# Fitting a helical minibinder to a NO VEIN C-terminal domain protein

A leucine-rich patch bordered by lysines, a glutamate and serines poses a two-part problem: a binder has to cover the nonpolar surface without leaving the polar groups beside it short of water or partners. The site in question belongs to a Protein NO VEIN C-terminal domain-containing protein from Fusobacteriaceae. All structures and binding outcomes here were computed, not measured.

Target sequence, possibly a single domain: MKKKEKKGEEFERISKCLLEEYLKEELEIQKKVEIGLSIKKEHKFDFGNSDYLVECKAYDWTKGKNTPSGKISTLKETLLYFLLAPKSYKKVLVLKKSKIKNSETLLDYFIRLNRYLISDDLMFFEIDEENSTIENKSIKERE

Starting 68-residue minibinder: RHRRRRRRRRSEREEEDRSELRELMQELAEEALEQLESSPDDPENREELQIILEILFEMFEDYEEEEQ

Modelled complex:
Amino acid sequence: MKKKEKKGEEFERISKCLLEEYLKEELEIQKKVEIGLSIKKEHKFDFGNSDYLVECKAYDWTKGKNTPSGKISTLKETLLYFLLAPKSYKKVLVLKKSKIKNSETLLDYFIRLNRYLISDDLMFFEIDEENSTIENKSIKERE
Amino acid sequence: RHRRRRRRRRSEREEEDRSELRELMQELAEEALEQLESSPDDPENREELQIILEILFEMFEDYEEEEQ
């Protein structure tokens, strides 16, 4: 608990800075938005403003397994929350650049495996924490 | 966060949280199906509702496997 929460908190701060510079936007921490179809409930995204909703994850491959299946499921839940949020928002998923496995980062793998769940306008960024760099991996930018 | 709170019965609270999530997912699926039937003229909205349903069905499958 404490190890992952502390690492994720650090990555969130780095991600906010890099993403704000890339997008030329100011983002609020813990952006609260009502989401749903008919029945709405308050949900808290890592960052956002009047135009953007952002979730940040510092996931990586597991040591003893190829795929972190529980974290992949959590990423799918994030896709759901983005779809339930108002269409006026641009939706952004940020992942820490993981180790390379079979010529793919974890984000590359997630996008390839779950392409059928991903709308073309969903934005993806990968942040190399060690080098403080950001890469746009959105489907539209890659094509 | 420092956590010196008394420990509760996690299994009972976890079962209540899972039951609430399951009910929410069922309600969302019903709402999405209703909107698909009543919203024929917006192909982008229909595509989004279909994706929502697919994610929900995958989450239902995961939930059923965990219950054993």
């Amino acid at each position: 608990m404490k190890k992952k929460e502390k690492k994720g908190e650090e990555f969130e701060r780095i991600s906010k800075c890099l993403l704000e510079e890339y997008l030329k936007e100011e983002l609020e921490i813990q952006k609260k938005v009502e989401i749903g179809l008919s029945i709405k409930k308050e949900h808290k995204f890592d960052f956002g403003n009047s135009d953007y909703l952002v979730e940040c994850k510092a996931y990586d491959w597991t040591k003893g397994k190829n795929t972190p299946s529980g974290k992949i499921s959590t990423l799918k839940e994030t896709l759901l929350y983005f779809l339930l949020a108002p269409k006026s928002y641009k939706k952004v998923l940020v992942l820490k650049k993981s180790k390379i496995k079979n010529s793919e980062t974890l984000l590359d793998y997630f996008i390839r495996l779950n392409r059928y769940l991903i709308s073309d306008d969903l934005m993806f960024f990968e942040i190399d924490e060690e080098n403080s760099t950001i890469e746009n991996k959105s489907i539209k930018e890659r094509e | 966060r420092h956590r010196r709170r008394r420990r509760r019965r996690r299994s009972e609270r976890e079962e209540e949280d899972r039951s609430e999530l399951r009910e929410l997912m069922q309600e969302l699926a019903e709402e999405a199906l209703e909107q698909l039937e009543s919203s024929p003229d917006d192909p982008e909205n229909r595509e989004e509702l279909q994706i929502i349903l697919e994610i929900l069905f995958e989450m239902f499958e995961d939930y059923e496997e965990e219950e054993q």

The binder's second helix lay across target L79, L80, L83 and L117, while its first helix reached target L37 and L84. Each design added mutations to the template, meaning the best design up to that point.

## The polar borders and the target's L37 loop

The first design combined E27L and E58D. Binder E27 had no lasting contact, while E58 formed a salt bridge with target K76 and a hydrogen bond to target Y116. The pair was predicted to destabilize the complex. L27 found no partner and D58 kept both polar interactions, but binder I52 and E54 lost touch with target L80 and Y116, respectively. The shorter acid may have tugged the helix out of position.

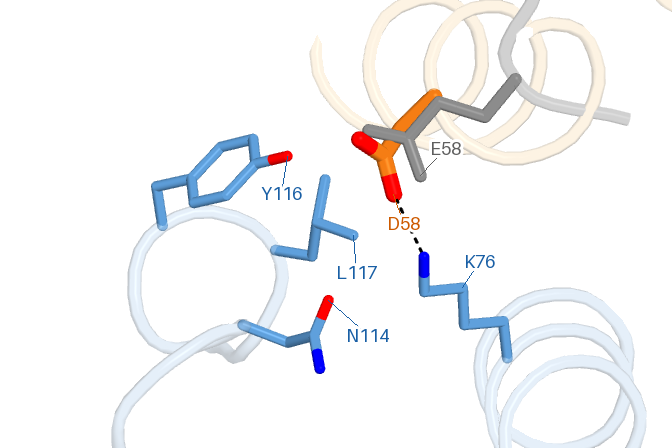
E58D near target K76, Y116 and L117, with the old side chain in gray, the new one in orange and target residues in blue. Each close-up shows one of several predicted models, with close polar atoms joined by dashes; the text counts only contacts that most of the models share.

E27M came with M59V, at a methionine that lay against target E77 and L80. The calculation disfavored this design. M27 reached target I39, and V59 touched target K76 and E77 but not L80. Valine may have been too small here, though the two effects were not separated.

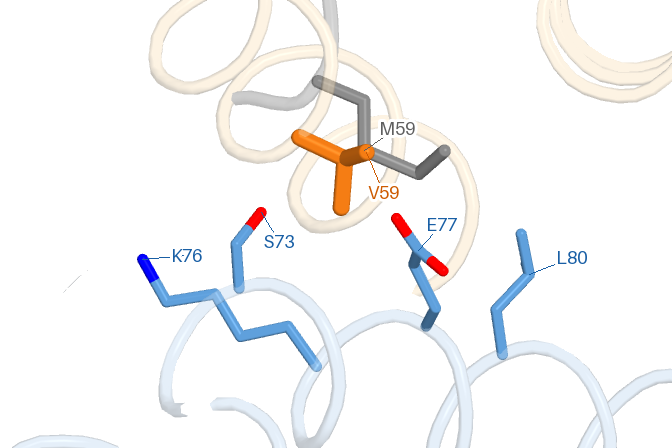
M59V among target S73, K76, E77 and L80.

A32R and Q35R replaced residues that grazed target L37 and, in the glutamine's case, S38. Weaker binding was predicted. Both arginines sat near target K87 and the binder shifted, losing some contacts with target L37 and L80. Repulsion between positive charges was a likely cause.

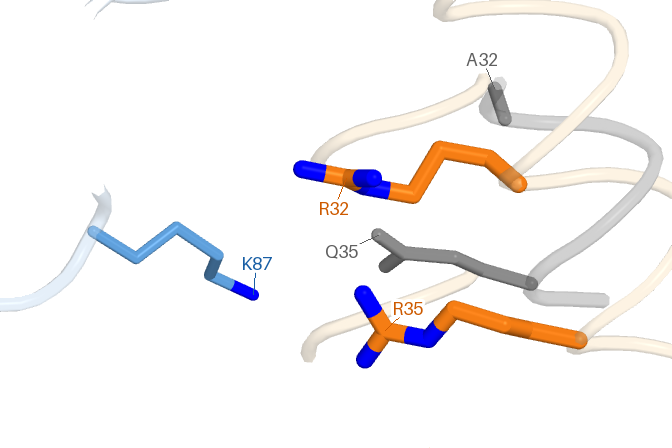
A32R and Q35R near target K87, with the old binder overlaid on the new pose.

L28I changed a leucine touching target L37 and L84, and N45F an asparagine just within reach of target K87. Predicted binding was essentially unchanged, so the starting design remained the template. I28 kept only target L84, and the F45 ring found no stable partner, which suggested that it added little.

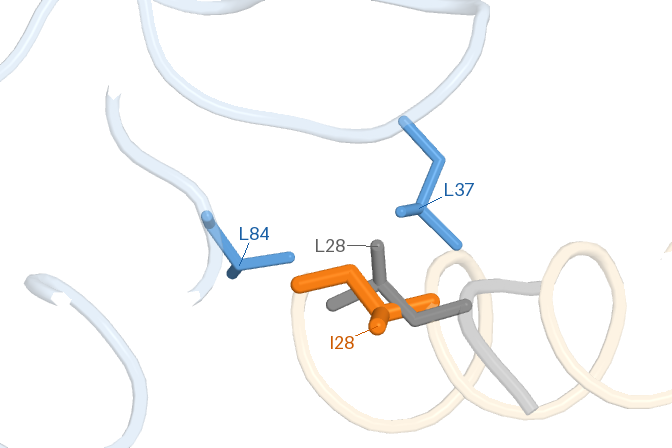
L28I beside target L37 and L84.

Next came E31D and E48Y. Binder E31 rested on target L37, while E48 touched target L83 and paired with target K87. These mutations were predicted to stabilize the complex, and both entered the template. D31 kept target L37 and hydrogen-bonded to the side chain and backbone of target S38. Y48 gave up the salt bridge, but lay against target L37 and L83 and hydrogen-bonded to the latter's backbone. Either set of new bonds could have accounted for the gain.

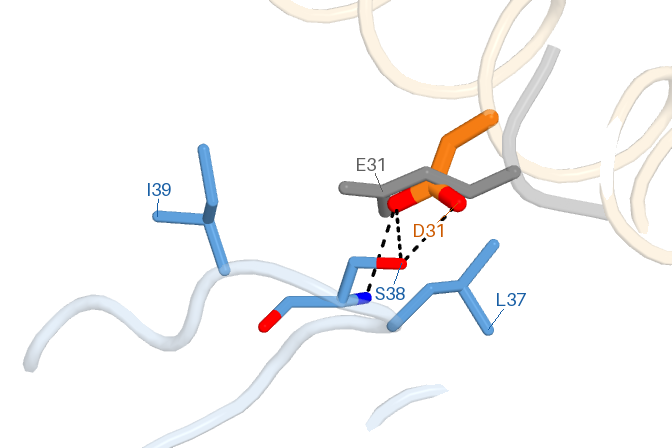
E31D next to target L37, S38 and I39.

## Around target K76 and E77

E58S removed the acid that bonded to target K76 and Y116, and M59I replaced the methionine on target E77 and L80. The calculation favored the pair, which was carried forward. S58 hydrogen-bonded to target K76, and I59 met target K76 and E77. Elsewhere, binder M25 gained contact with target L80, binder I51 with target L83, and binder Y63 bonded to target E77. Since valine had touched the same partners as I59, the benefit may have come from better overall seating of the helices.

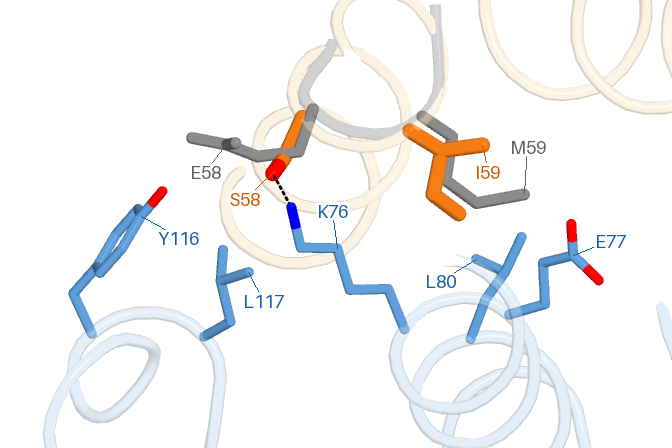
E58S and M59I with target K76, E77, L80 and Y116.

L21M altered a leucine skimming target E77 and Y81, while D62A removed a hydrogen bond to target S73 and a salt bridge with target K76. This design was predicted to bind more weakly. M21 settled against target Y81, but A62 only brushed target S73, and binder I51 left target L83. Alanine's inability to replace those polar bonds probably contributed.

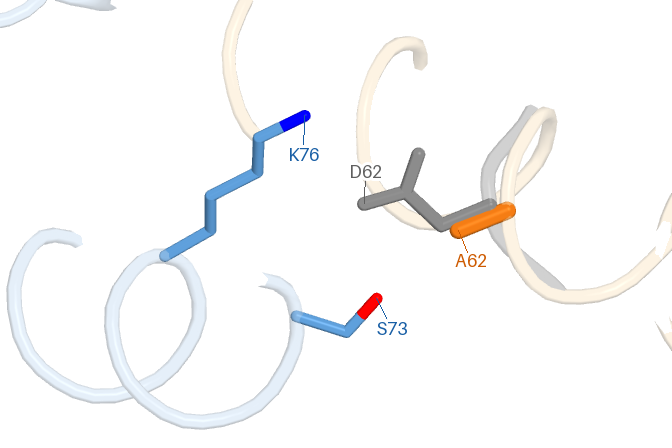
D62A facing target S73 and K76.

L21F, at the same lightly engaged leucine, was paired with I59F, whose isoleucine contacted target K76 and E77. The predicted destabilization was large. F21 touched target E77, and F59 spread over target S73, K76 and E77. However, binder M25 and I52 lost target L80, and binder Y63 lost its hydrogen bond. The rings may have propped the binder away from the leucine patch.

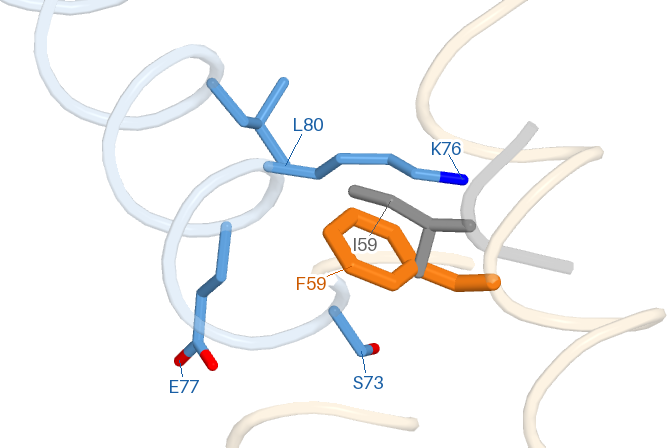
I59F with target S73, K76, E77 and L80.

M25R and S58P replaced a methionine lying on target E77 and L80 and the serine bonded to target K76. The calculation strongly disfavored them. R25 formed a salt bridge with target E77, but P58 had no lasting partner, the binder moved, and its I59 lost both contacts. Proline lacks the backbone NH that a helix uses for hydrogen bonding, so distortion was plausible, as was a cost for placing charge beside target L80.

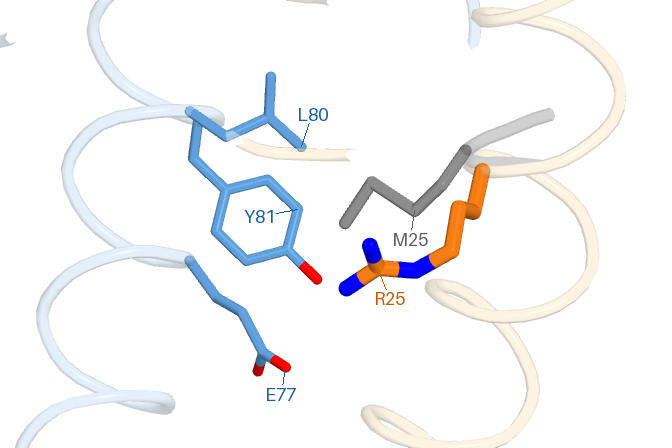
M25R near target E77, L80 and Y81.

## The leucine patch and its edges

Y48F and I55Q came together. Binder Y48 contacted target L37, L83 and K87 and bonded to the L83 backbone, while binder I55 touched target L79 and L117. Binding was predicted to weaken. Lacking the hydroxyl, F48 kept only a nonpolar contact with target L83, and Q55 kept only target L117. The missing bond and an amide in oily surroundings could each have been costly.

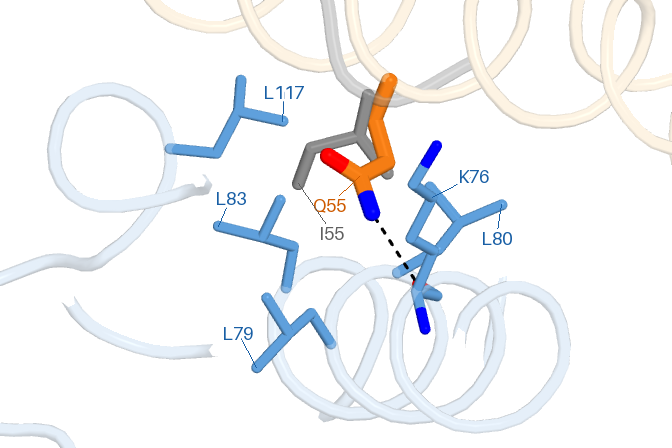
I55Q among target L79, L80, L83 and L117.

D31P replaced the aspartate bonded to target S38, and A32E an alanine at the fringe of target L37. The result was predicted to bind far more weakly. Neither new residue held a contact, binder M25 and L28 lost target L80 and L84 respectively, and binder D17 came near the like charge of target E77. Releasing the loop, perhaps with a kink from proline, seemed to unsettle much of the first helix.

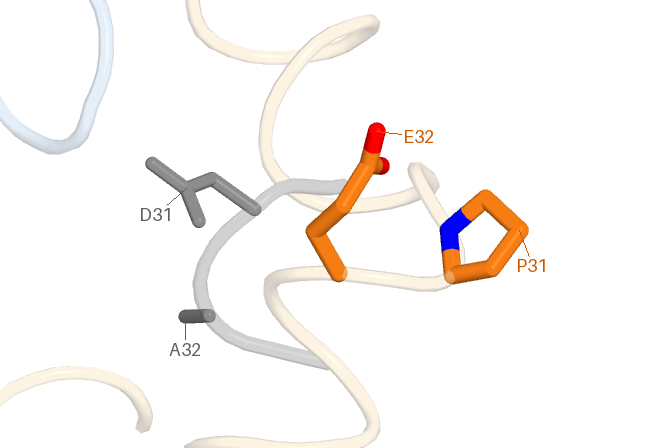
D31P and A32E, with the old binder overlaid on the new pose and no target residue near enough to draw.

E54Q and E66I changed two peripheral acids, the former just reaching target Y116 and L117, the latter target G70 and S73. The calculation showed no clear preference, and the template was kept. Q54 and I66 also made only glancing contact, probably too little for their chemistry to matter much.

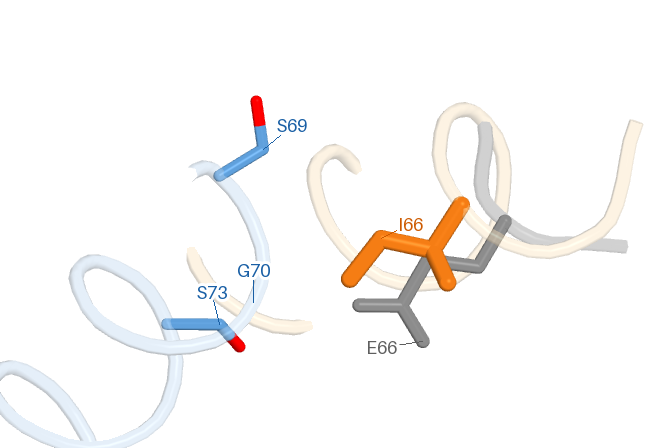
E66I beside target S69, G70 and S73.

M25Y and S58Y put tyrosines in place of the methionine on target E77 and L80 and the serine bonded to target K76. This combination was heavily disfavored by the calculation. No reliable bound arrangement emerged, so there were no contacts to explain the result.

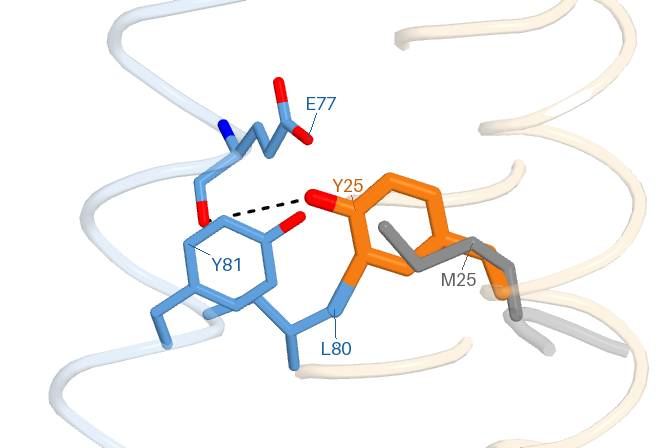
M25Y with target E77, L80 and Y81.

M25F changed that methionine again, alongside L28K at a leucine touching target L84. Predicted stability stayed about level, and neither mutation was kept. F25 covered target E77, L80 and Y81, while K28 traded the leucine contact for a hydrogen bond to the backbone of target I39. Position 25 apparently had room for a ring, although opposing effects could have cancelled.

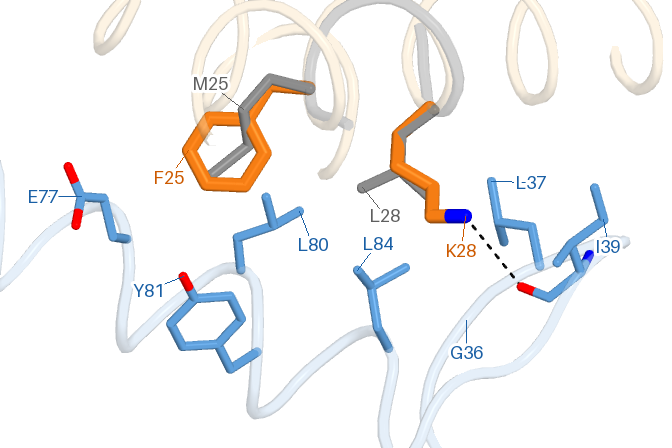
M25F and L28K with target I39, E77, L80, Y81 and L84.

Y48D replaced the tyrosine bonded to the target L83 backbone, and I55F the isoleucine against target L79 and L117. Together they were predicted to destabilize the complex severely. D48 formed a salt bridge with target K87 but retained none of the tyrosine's hold on target L37 or L83. F55 added target L83 as binder I51 lost it, suggesting that the ring crowded out its neighbor.

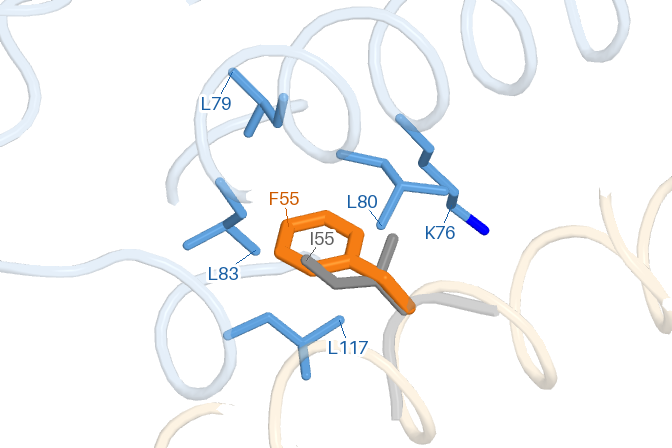
I55F among target L79, L80, L83 and L117.

M25N and Y48L changed the methionine over target E77 and L80 and the tyrosine spanning target L37, L83 and K87. The calculation disfavored the pair. N25 exchanged its contacts for a hydrogen bond to target Y81, and L48 touched only target L83. Like phenylalanine and aspartate, leucine missed the backbone bond, which pointed to a role for the tyrosine hydroxyl without isolating it.

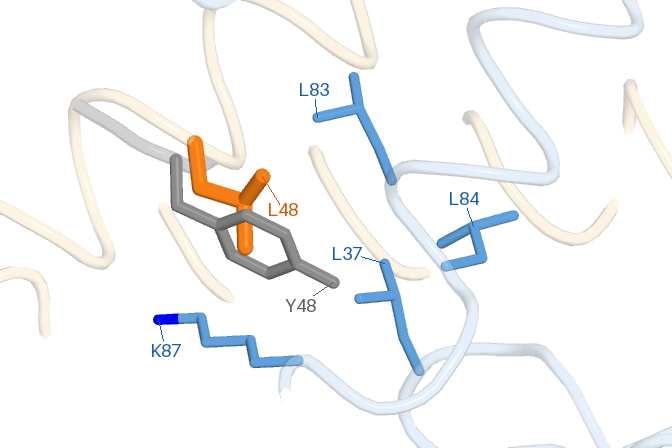
Y48L with target L37, L83, L84 and K87.

L24F altered a leucine that scarcely reached target K41, and I51L an isoleucine resting on target L83. This design was predicted to bind more tightly and became the template. F24 lay against target K41 and L84, and L51 spanned target L83 and L117. Binder I52 exchanged target L80 for L37 and L84, and binder L21 gained target Y81. Fuller coverage of the nonpolar surface was the likely benefit.

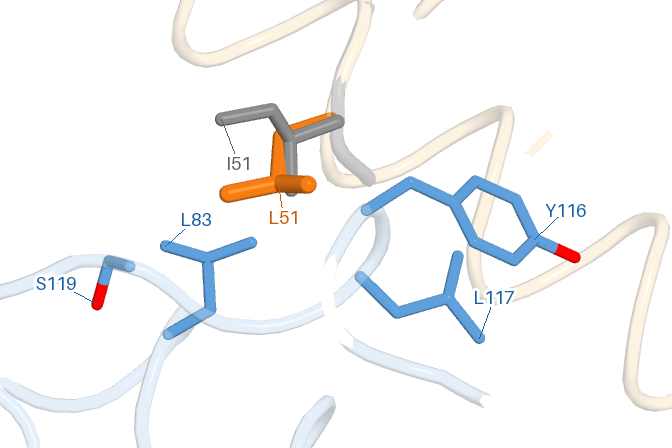
I51L near target L83, Y116, L117 and S119.

D62S and E66L replaced two acids that hydrogen-bonded to target S73 in this template, with D62 also paired to target K76. Predicted binding hardly moved, and the template stood. S62 hydrogen-bonded to target K76, and L66 leaned on target S69 and G70. Unlike alanine, serine preserved a polar link, which may explain why it was tolerated.

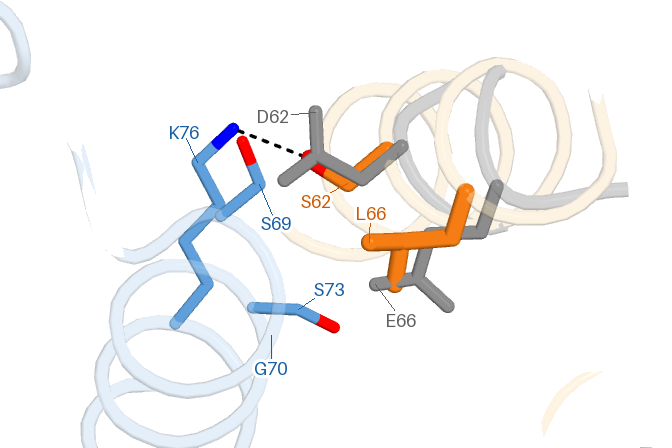
D62S and E66L with target S69, G70, S73 and K76.

## The whole interface

The best design carried L24F, E31D, E48Y, I51L, E58S and M59I. It was predicted to bind far more tightly than the start, with a confidently modelled interface.

Its sequence: RHRRRRRRRRSEREEEDRSELREFMQELAEDALEQLESSPDDPENREYLQLILEILFSIFEDYEEEEQ

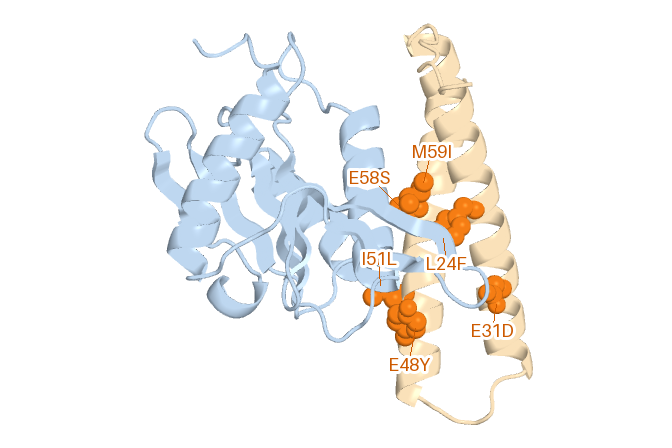
The final complex, with the target in pale blue, the binder in pale orange and side chains that differ from the start as orange spheres.

Because mutations came in pairs, preferences at single positions remain inferences. In the center, the predictions favored aliphatic side chains at binder positions 49, 51, 52, 55 and 56, covering the target's leucines. Binder L21, F24, M25 and L28 extended that surface, with some latitude at 25 and 28, and binder I59 lay against target K76 and E77.

Around this core, they favored well-placed hydrogen bonds: aspartate at binder position 31 for target S38, tyrosine at 48 for the target L83 backbone, small polar residues at 58 and 62 for target K76, and tyrosine at 63 for target E77.

The predictions went against designs with proline at binder position 31 or 58, arginines near target K87, aromatic rings at 55, 58 or 59, or strongly polar residues at 25 or 55. Twice a new salt bridge came with much weaker predicted binding, so charge pairing looked like a poor reason to give up coverage of the leucine patch.